Q: How does an antibody grip a patch made largely of glycine, alanine and other nonpolar residues, with few side chains available for hydrogen bonding? That is the problem on this Hedgehog/Intein (Hint) domain-containing protein from Alphaproteobacteria.

The target is: MINSKTAIELQGIAALGGSLEVDGSRYTALELQGIAALLWPNAYLKVHNSASKTAMEMQDIASIKPGQVVFA

The starting antibody Fv is: VH: EVQLVESGGGLVQPGGSLRLSCAASGFTFSSYAMNWVRQAPGKGLEWVGQITNKSLGSTTHYAESVKGRFTISRDDSKNSLYLQMNSLKTEDTAVYYCARVDDSDQGIDYWGQGTTVTVSS VL: DIVMTQTPLSLSVTPGQPASISCKSSQSLTVGDEKKFLNWVLQKPGQSPQRLIYEASNRDSGVPDRFSGSGSGTDFTLKISRVEAEDVGVYYCMQSMSPRTFGQGTKLEIK

Computed backbone of the complex, before any changes:
Amino acid sequence: MINSKTAIELQGIAALGGSLEVDGSRYTALELQGIAALLWPNAYLKVHNSASKTAMEMQDIASIKPGQVVFA
Amino acid sequence: EVQLVESGGGLVQPGGSLRLSCAASGFTFSSYAMNWVRQAPGKGLEWVGQITNKSLGSTTHYAESVKGRFTISRDDSKNSLYLQMNSLKTEDTAVYYCARVDDSDQGIDYWGQGTTVTVSS
Amino acid sequence: DIVMTQTPLSLSVTPGQPASISCKSSQSLTVGDEKKFLNWVLQKPGQSPQRLIYEASNRDSGVPDRFSGSGSGTDFTLKISRVEAEDVGVYYCMQSMSPRTFGQGTKLEIK
């Protein structure tokens, strides 16, 4: 799990086709939506500490790339 | 200074194979994702595929038009990028460019001079 | 795939006059507050492509300030304030947020 990267750096990794596991408490829902929007086919975003997000925030993030976001 | 030099282009019959090389210099090759981009005669630019940098696992991605026929590889010890092209079709006729992906903006910041592949009977 | 649509496909410009090229994408290329995955590339006659603009508005090193990029979301523009003879070639927009796709190209010629 990467714990020292900015949201912009994580966006760059996703834009290159990378998959990510992140600490959800370190990023806003909007930042996580931005990362999810950049996932290539079959890449995933796993969001740990998802209790830091409301149900509405989780729905917003998951809807960006259906089936490619995992909450833990 | 960043340099990318493609080689290995030539004339090949449909169904044949060809291997392109790209020699990189002037930067830490293993730290950069690399792309192949092609341009058919009189046409625009078409992305062929990507290989990620070493820290992202040197994983490969391909355009649907070449998937299963083309294989991208890299040898970081030789600063070299490769494109193995199998089952070539006439529509693969193009100039093939080696391209470096910038790690901060994810755009293509440097292009090689290109090598020409002609697939013809 | 993200479809990139350029207009016009051809421009014929008197030297010293401005030029403007539009690029529209099938999906937003703006992520977060300001990161924009839109690039402009120039291919001069007989040459390989070269980057002009990254992140929609940033000129690459050595690009003259008569080139400017703007836009966000799905709509982007490249402007040349005063066209010079060395500006002839084909201009492509390219998105860099997923497997790269290019616009069809805009051929710039001098009248």

A: Such a surface generally calls for matching shape, with backbone groups as possible polar partners. Every structure and outcome here is computed, and none is confirmed by experiment. Numbering runs sequentially along each chain, not by an antibody scheme, and each variant is made from and compared with the best design so far, the incumbent.

Q: What does heavy-chain A33I do in CDR-H1?

A: It ranks far worse. Heavy-chain Ala33 only grazes target Leu16, and with isoleucine the complex cannot be modelled confidently. There may be too little room for a larger side chain.

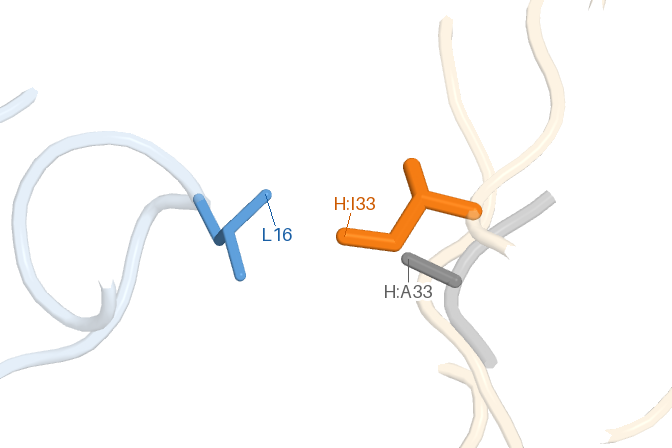
Heavy-chain A33I beside target Leu16, with the old side chain gray, the new one orange and the target blue. Dashes in these pictures mark polar contacts in a single prediction; the discussion ignores those that don't recur across predictions.

Q: And heavy-chain D105G/light-chain S98G?

A: Predicted binding is essentially unchanged, so the incumbent stays. Asp105 in CDR-H3 has no consistent partner, and its replacement merely brushes target Ala15 and Leu16. Position 98 in CDR-L3 skims target Trp40 either way. Heavy-chain Leu56 gains target Ile13, while heavy-chain Gln106 loses Gly12 and Leu16.

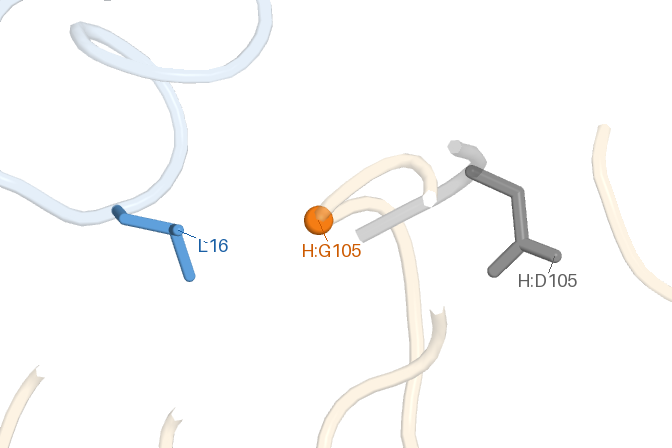
Heavy-chain D105G near target Leu16, with the old binder laid onto the new pose.

Q: What about heavy-chain A33F/light-chain S98F?

A: The predicted effect is strongly negative. Two small residues with marginal contacts become aromatic, and no reliable arrangement emerges. Crowding at heavy-chain position 33 would fit the isoleucine result, but either ring could be responsible.

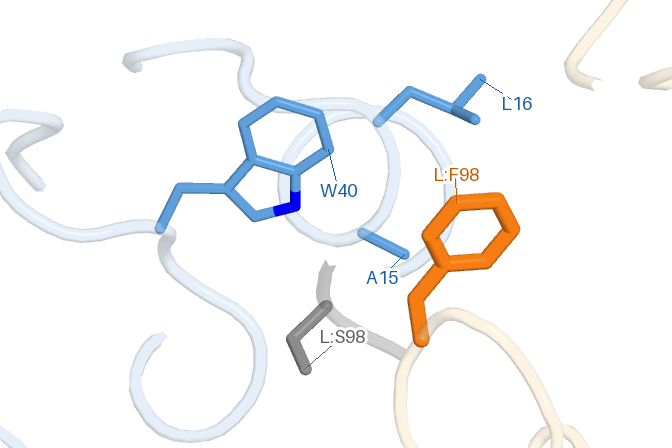
Light-chain S98F with target Ala15, Leu16 and Trp40.

Q: How does light-chain S98N fare?

A: It ranks better and becomes the incumbent. Where serine hardly reaches the target, asparagine rests against Trp40 and hydrogen-bonds to the backbone of Leu38 and Leu39. The extra reach may be what helps. Heavy-chain Thr52 and Leu56 also pick up target Gly17 and Gly18, respectively, while light-chain Pro99 leaves Trp40.

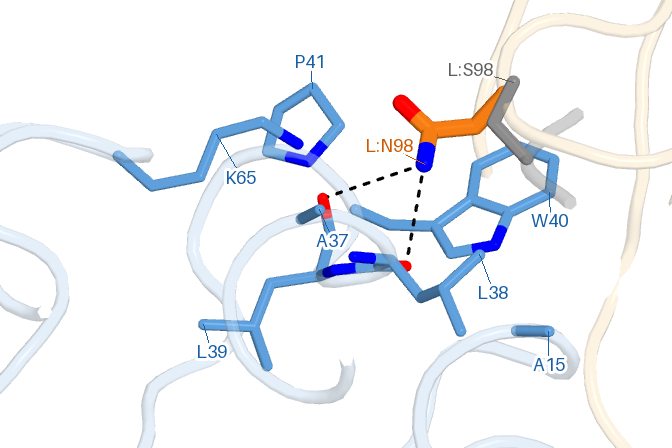
Light-chain S98N among target residues including Leu38, Leu39 and Trp40.

Q: What happens with light-chain N98G?

A: The predicted effect is about neutral, and asparagine is kept. Glycine gives up the backbone hydrogen bonds and most contact with target Trp40, so those bonds appear dispensable. Light-chain Pro99 returns to Trp40 and heavy-chain Leu56 shifts to target Ile13, which may compensate.

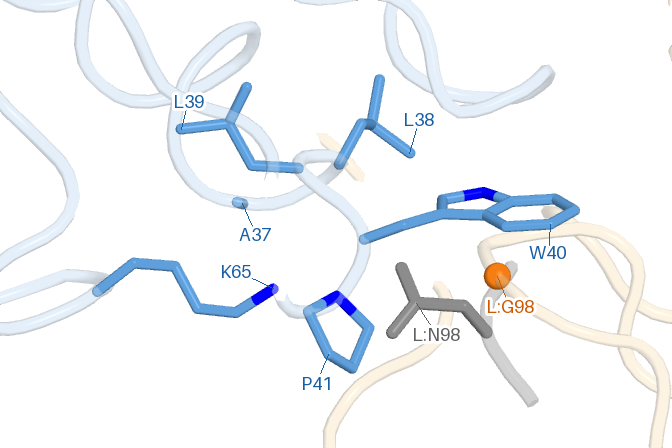
Light-chain N98G facing target Leu38, Leu39, Trp40 and their neighbours.

Q: What comes of heavy-chain L56M/Q106Y with light-chain K35R?

A: Predicted binding is improved, and all three substitutions carry forward. In CDR-H2, Met56 lies against target Ile13 and Leu16, whereas leucine meets Gly18. In CDR-H3, Tyr106 covers the same target Gly12, Ala15 and Leu16 as glutamine, but a flat ring plausibly suits a helix face with such small side chains. In CDR-L1, Arg35 hydrogen-bonds to target Gln11, which lysine scarcely reaches. Some contacts are lost, including the bond from light-chain Asn98 to target Leu38. No single substitution can take the credit.

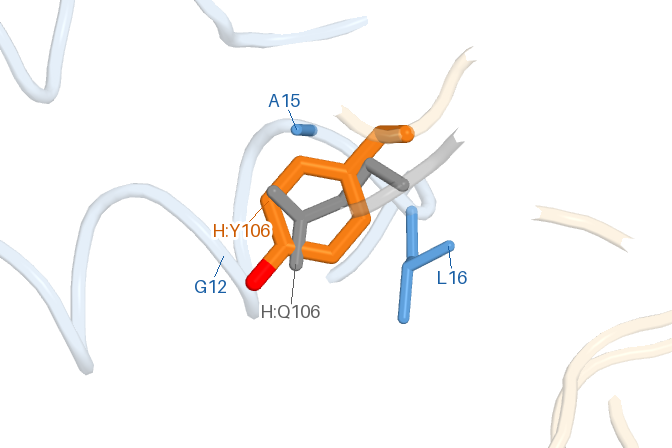
Heavy-chain Q106Y against target Gly12, Ala15 and Leu16.

Q: And light-chain R35K/F37R?

A: This variant underperforms in silico. Lysine loses the hydrogen bond to target Gln11. Light-chain Arg37 still meets target Leu38, but puts a charge where phenylalanine offers a nonpolar ring. Either change could be costly.

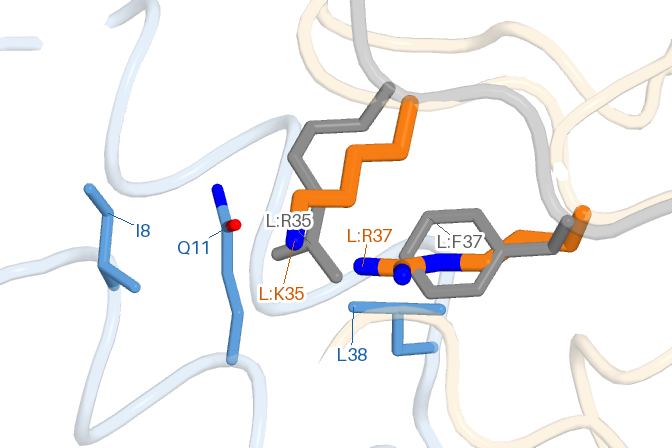
Light-chain R35K/F37R with target Ile8, Gln11 and Leu38.

Q: What does heavy-chain Y106G do?

A: It is expected to hurt badly. The side chain covering target Gly12, Ala15 and Leu16 disappears, and the antibody's placement becomes uncertain. Lost coverage is a likely cause, perhaps along with a floppier loop.

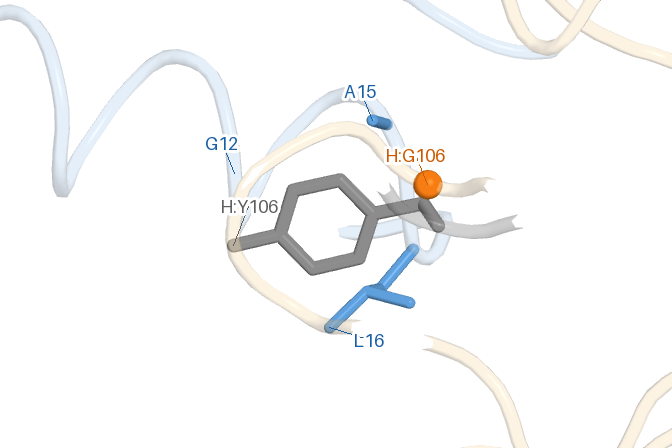
Heavy-chain Y106G beside target Gly12, Ala15 and Leu16.

Q: How about heavy-chain Q50Y in CDR-H2?

A: Predicted binding is sharply reduced. Heavy-chain Gln50 hydrogen-bonds to the backbone of target Leu16 while leaning on Trp40. Tyrosine yields no trustworthy complex, possibly because its ring cannot fit that space or reproduce the amide's bond.

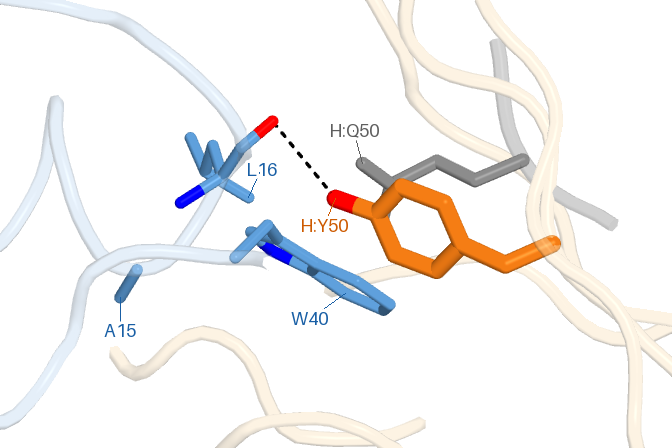
Heavy-chain Q50Y near target Ala15, Leu16 and Trp40.

Q: What follows from light-chain N98V/P99V?

A: The pair outperforms the incumbent in silico and replaces it. Light-chain Val98 trades the backbone bond with target Leu39 for nonpolar contact with Leu38, and keeps Trp40. Light-chain Val99 sits against Trp40, as proline does. Compact hydrophobic side chains seem to suit this greasy patch, though both change at once.

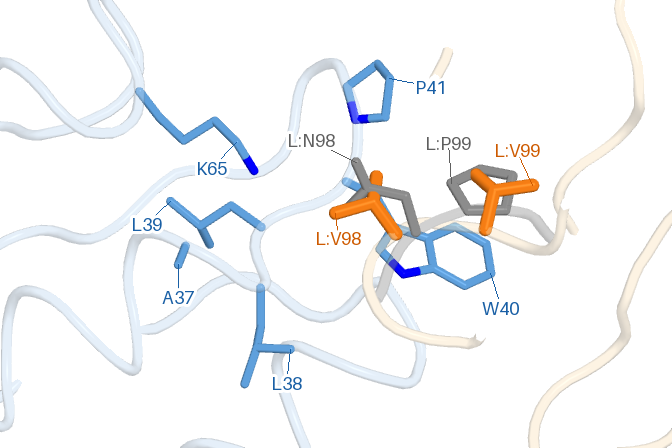
Light-chain N98V/P99V among target residues including Leu38, Leu39 and Trp40.

Q: And heavy-chain A33V/Y106F with light-chain V99I?

A: That ranks far worse. Heavy-chain Val33 presses more fully on target Leu16, heavy-chain Phe106 keeps tyrosine's partners without its hydroxyl, and light-chain Ile99 adds target Pro41 to Trp40. However, light-chain Arg35 loses its bond to target Gln11. That loss or crowding might matter, but the contacts do not clearly explain so large a drop.

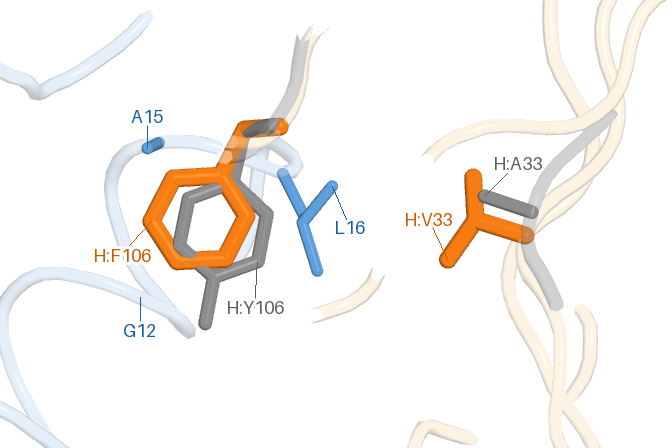
Heavy-chain A33V/Y106F with target Gly12, Ala15 and Leu16.

Q: What about light-chain R35K/R100I?

A: It underperforms severely in silico, with no dependable model of the complex. In the incumbent, light-chain Arg35 bonds to target Gln11, while Arg100 in CDR-L3 only skirts target Ala15, Leu16 and Trp40. Arg100 might support the loop's shape, but its contribution is not isolated.

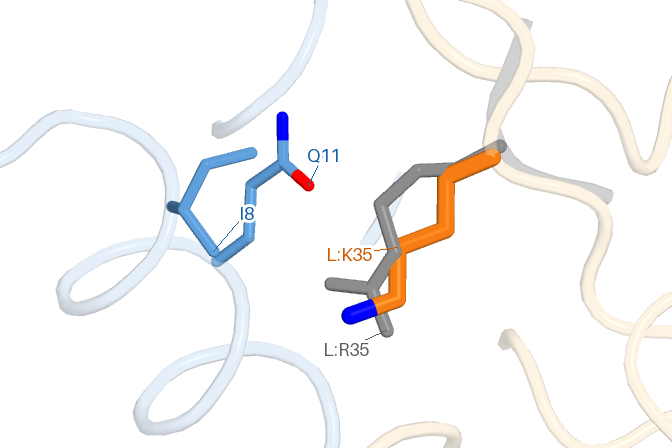
Light-chain R35K near target Ile8 and Gln11, with the variant laid onto the earlier design's pose.

Q: What does light-chain V99P do alone?

A: The predicted effect is negative, which supports valine here. Proline retains target Trp40 and even adds Pro41, so the contacts leave the decline unexplained. Its constrained backbone may suit this version of the loop less well.

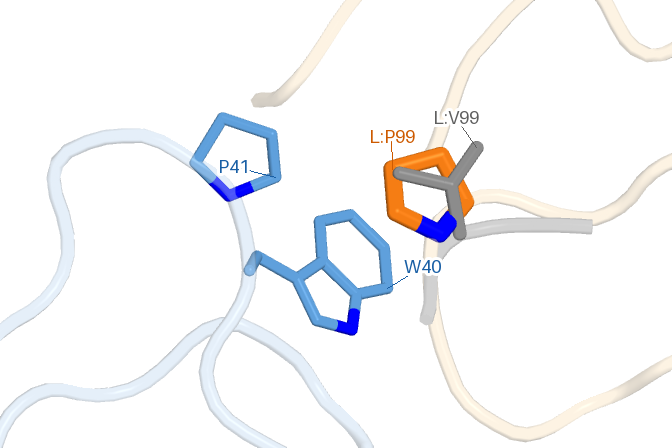
Light-chain V99P beside target Trp40 and Pro41.

Q: How does light-chain R35T/V98K compare?

A: Predicted binding is greatly reduced, and no convincing docking emerges. Threonine is probably too short to reach target Gln11, while lysine brings a charge to valine's place by Leu38 and Trp40. Either could account for it.

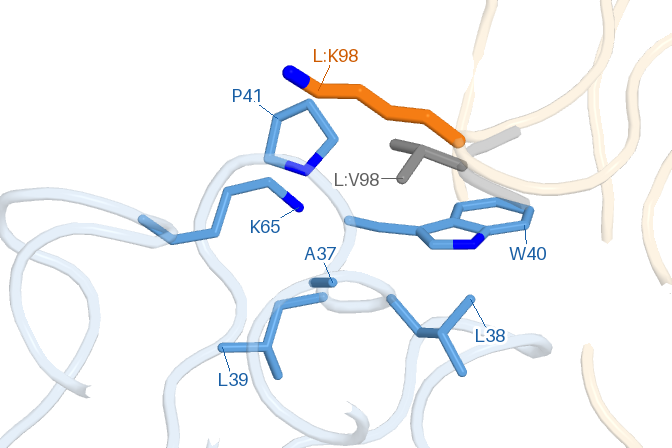
Light-chain V98K among target residues including Leu38, Trp40 and Lys65.

Q: And heavy-chain M56L/light-chain V98G?

A: This is expected to hurt. Leucine keeps methionine's contacts with target Ile13 and Leu16. Glycine, however, loses Leu38 and nearly loses Trp40, and light-chain Met97 also slips off Leu38. That points toward the glycine without proving it.

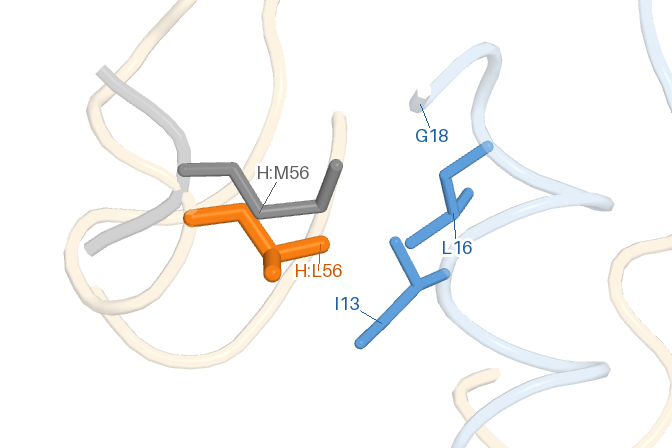
Heavy-chain M56L with target Ile13, Leu16 and Gly18.

Q: Which design ranks best overall?

A: The one with heavy-chain L56M/Q106Y and light-chain K35R/S98V/P99V. It ranks far better than the start, and its predicted interface is moderately confident.

Its sequence is: VH: EVQLVESGGGLVQPGGSLRLSCAASGFTFSSYAMNWVRQAPGKGLEWVGQITNKSMGSTTHYAESVKGRFTISRDDSKNSLYLQMNSLKTEDTAVYYCARVDDSDYGIDYWGQGTTVTVSS VL: DIVMTQTPLSLSVTPGQPASISCKSSQSLTVGDERKFLNWVLQKPGQSPQRLIYEASNRDSGVPDRFSGSGSGTDFTLKISRVEAEDVGVYYCMQSMVVRTFGQGTKLEIK

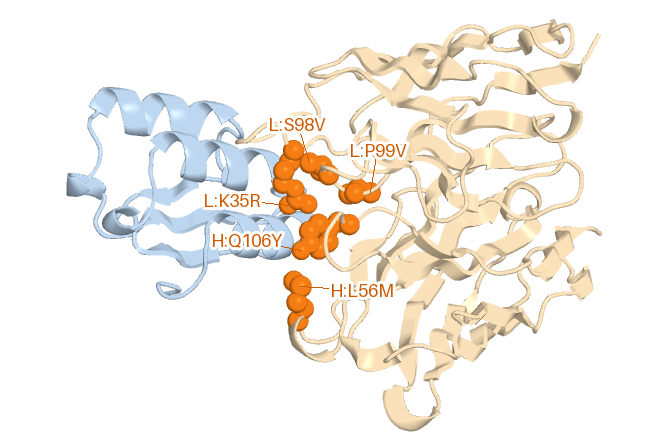
The whole final complex, with the target pale blue, the binder pale orange and side chains differing from the start as orange spheres.

Q: What does this target want from a binder?

A: The predictions favor fitted nonpolar coverage with a few polar anchors. On the heavy chain, that means Tyr106 over target Gly12, Ala15 and Leu16, a hydrophobic residue such as Met56 by Ile13 and Leu16, and the Gln50 amide at the Leu16 backbone. Heavy-chain framework residues Trp47 and His61 flank target Trp40.

On the light chain, they favor valines at 98 and 99 against target Trp40, nonpolar Val31, Phe37 and Met97 around target Leu38, and Arg35 reaching target Gln11.

They disfavor bulk at heavy-chain 33, tyrosine at heavy-chain 50, glycine at heavy-chain 106 and proline at light-chain 99. With less certainty, since these substitutions come only in combinations, they also disfavor replacing light-chain Arg35 or putting a positive charge at light-chain 37 or 98.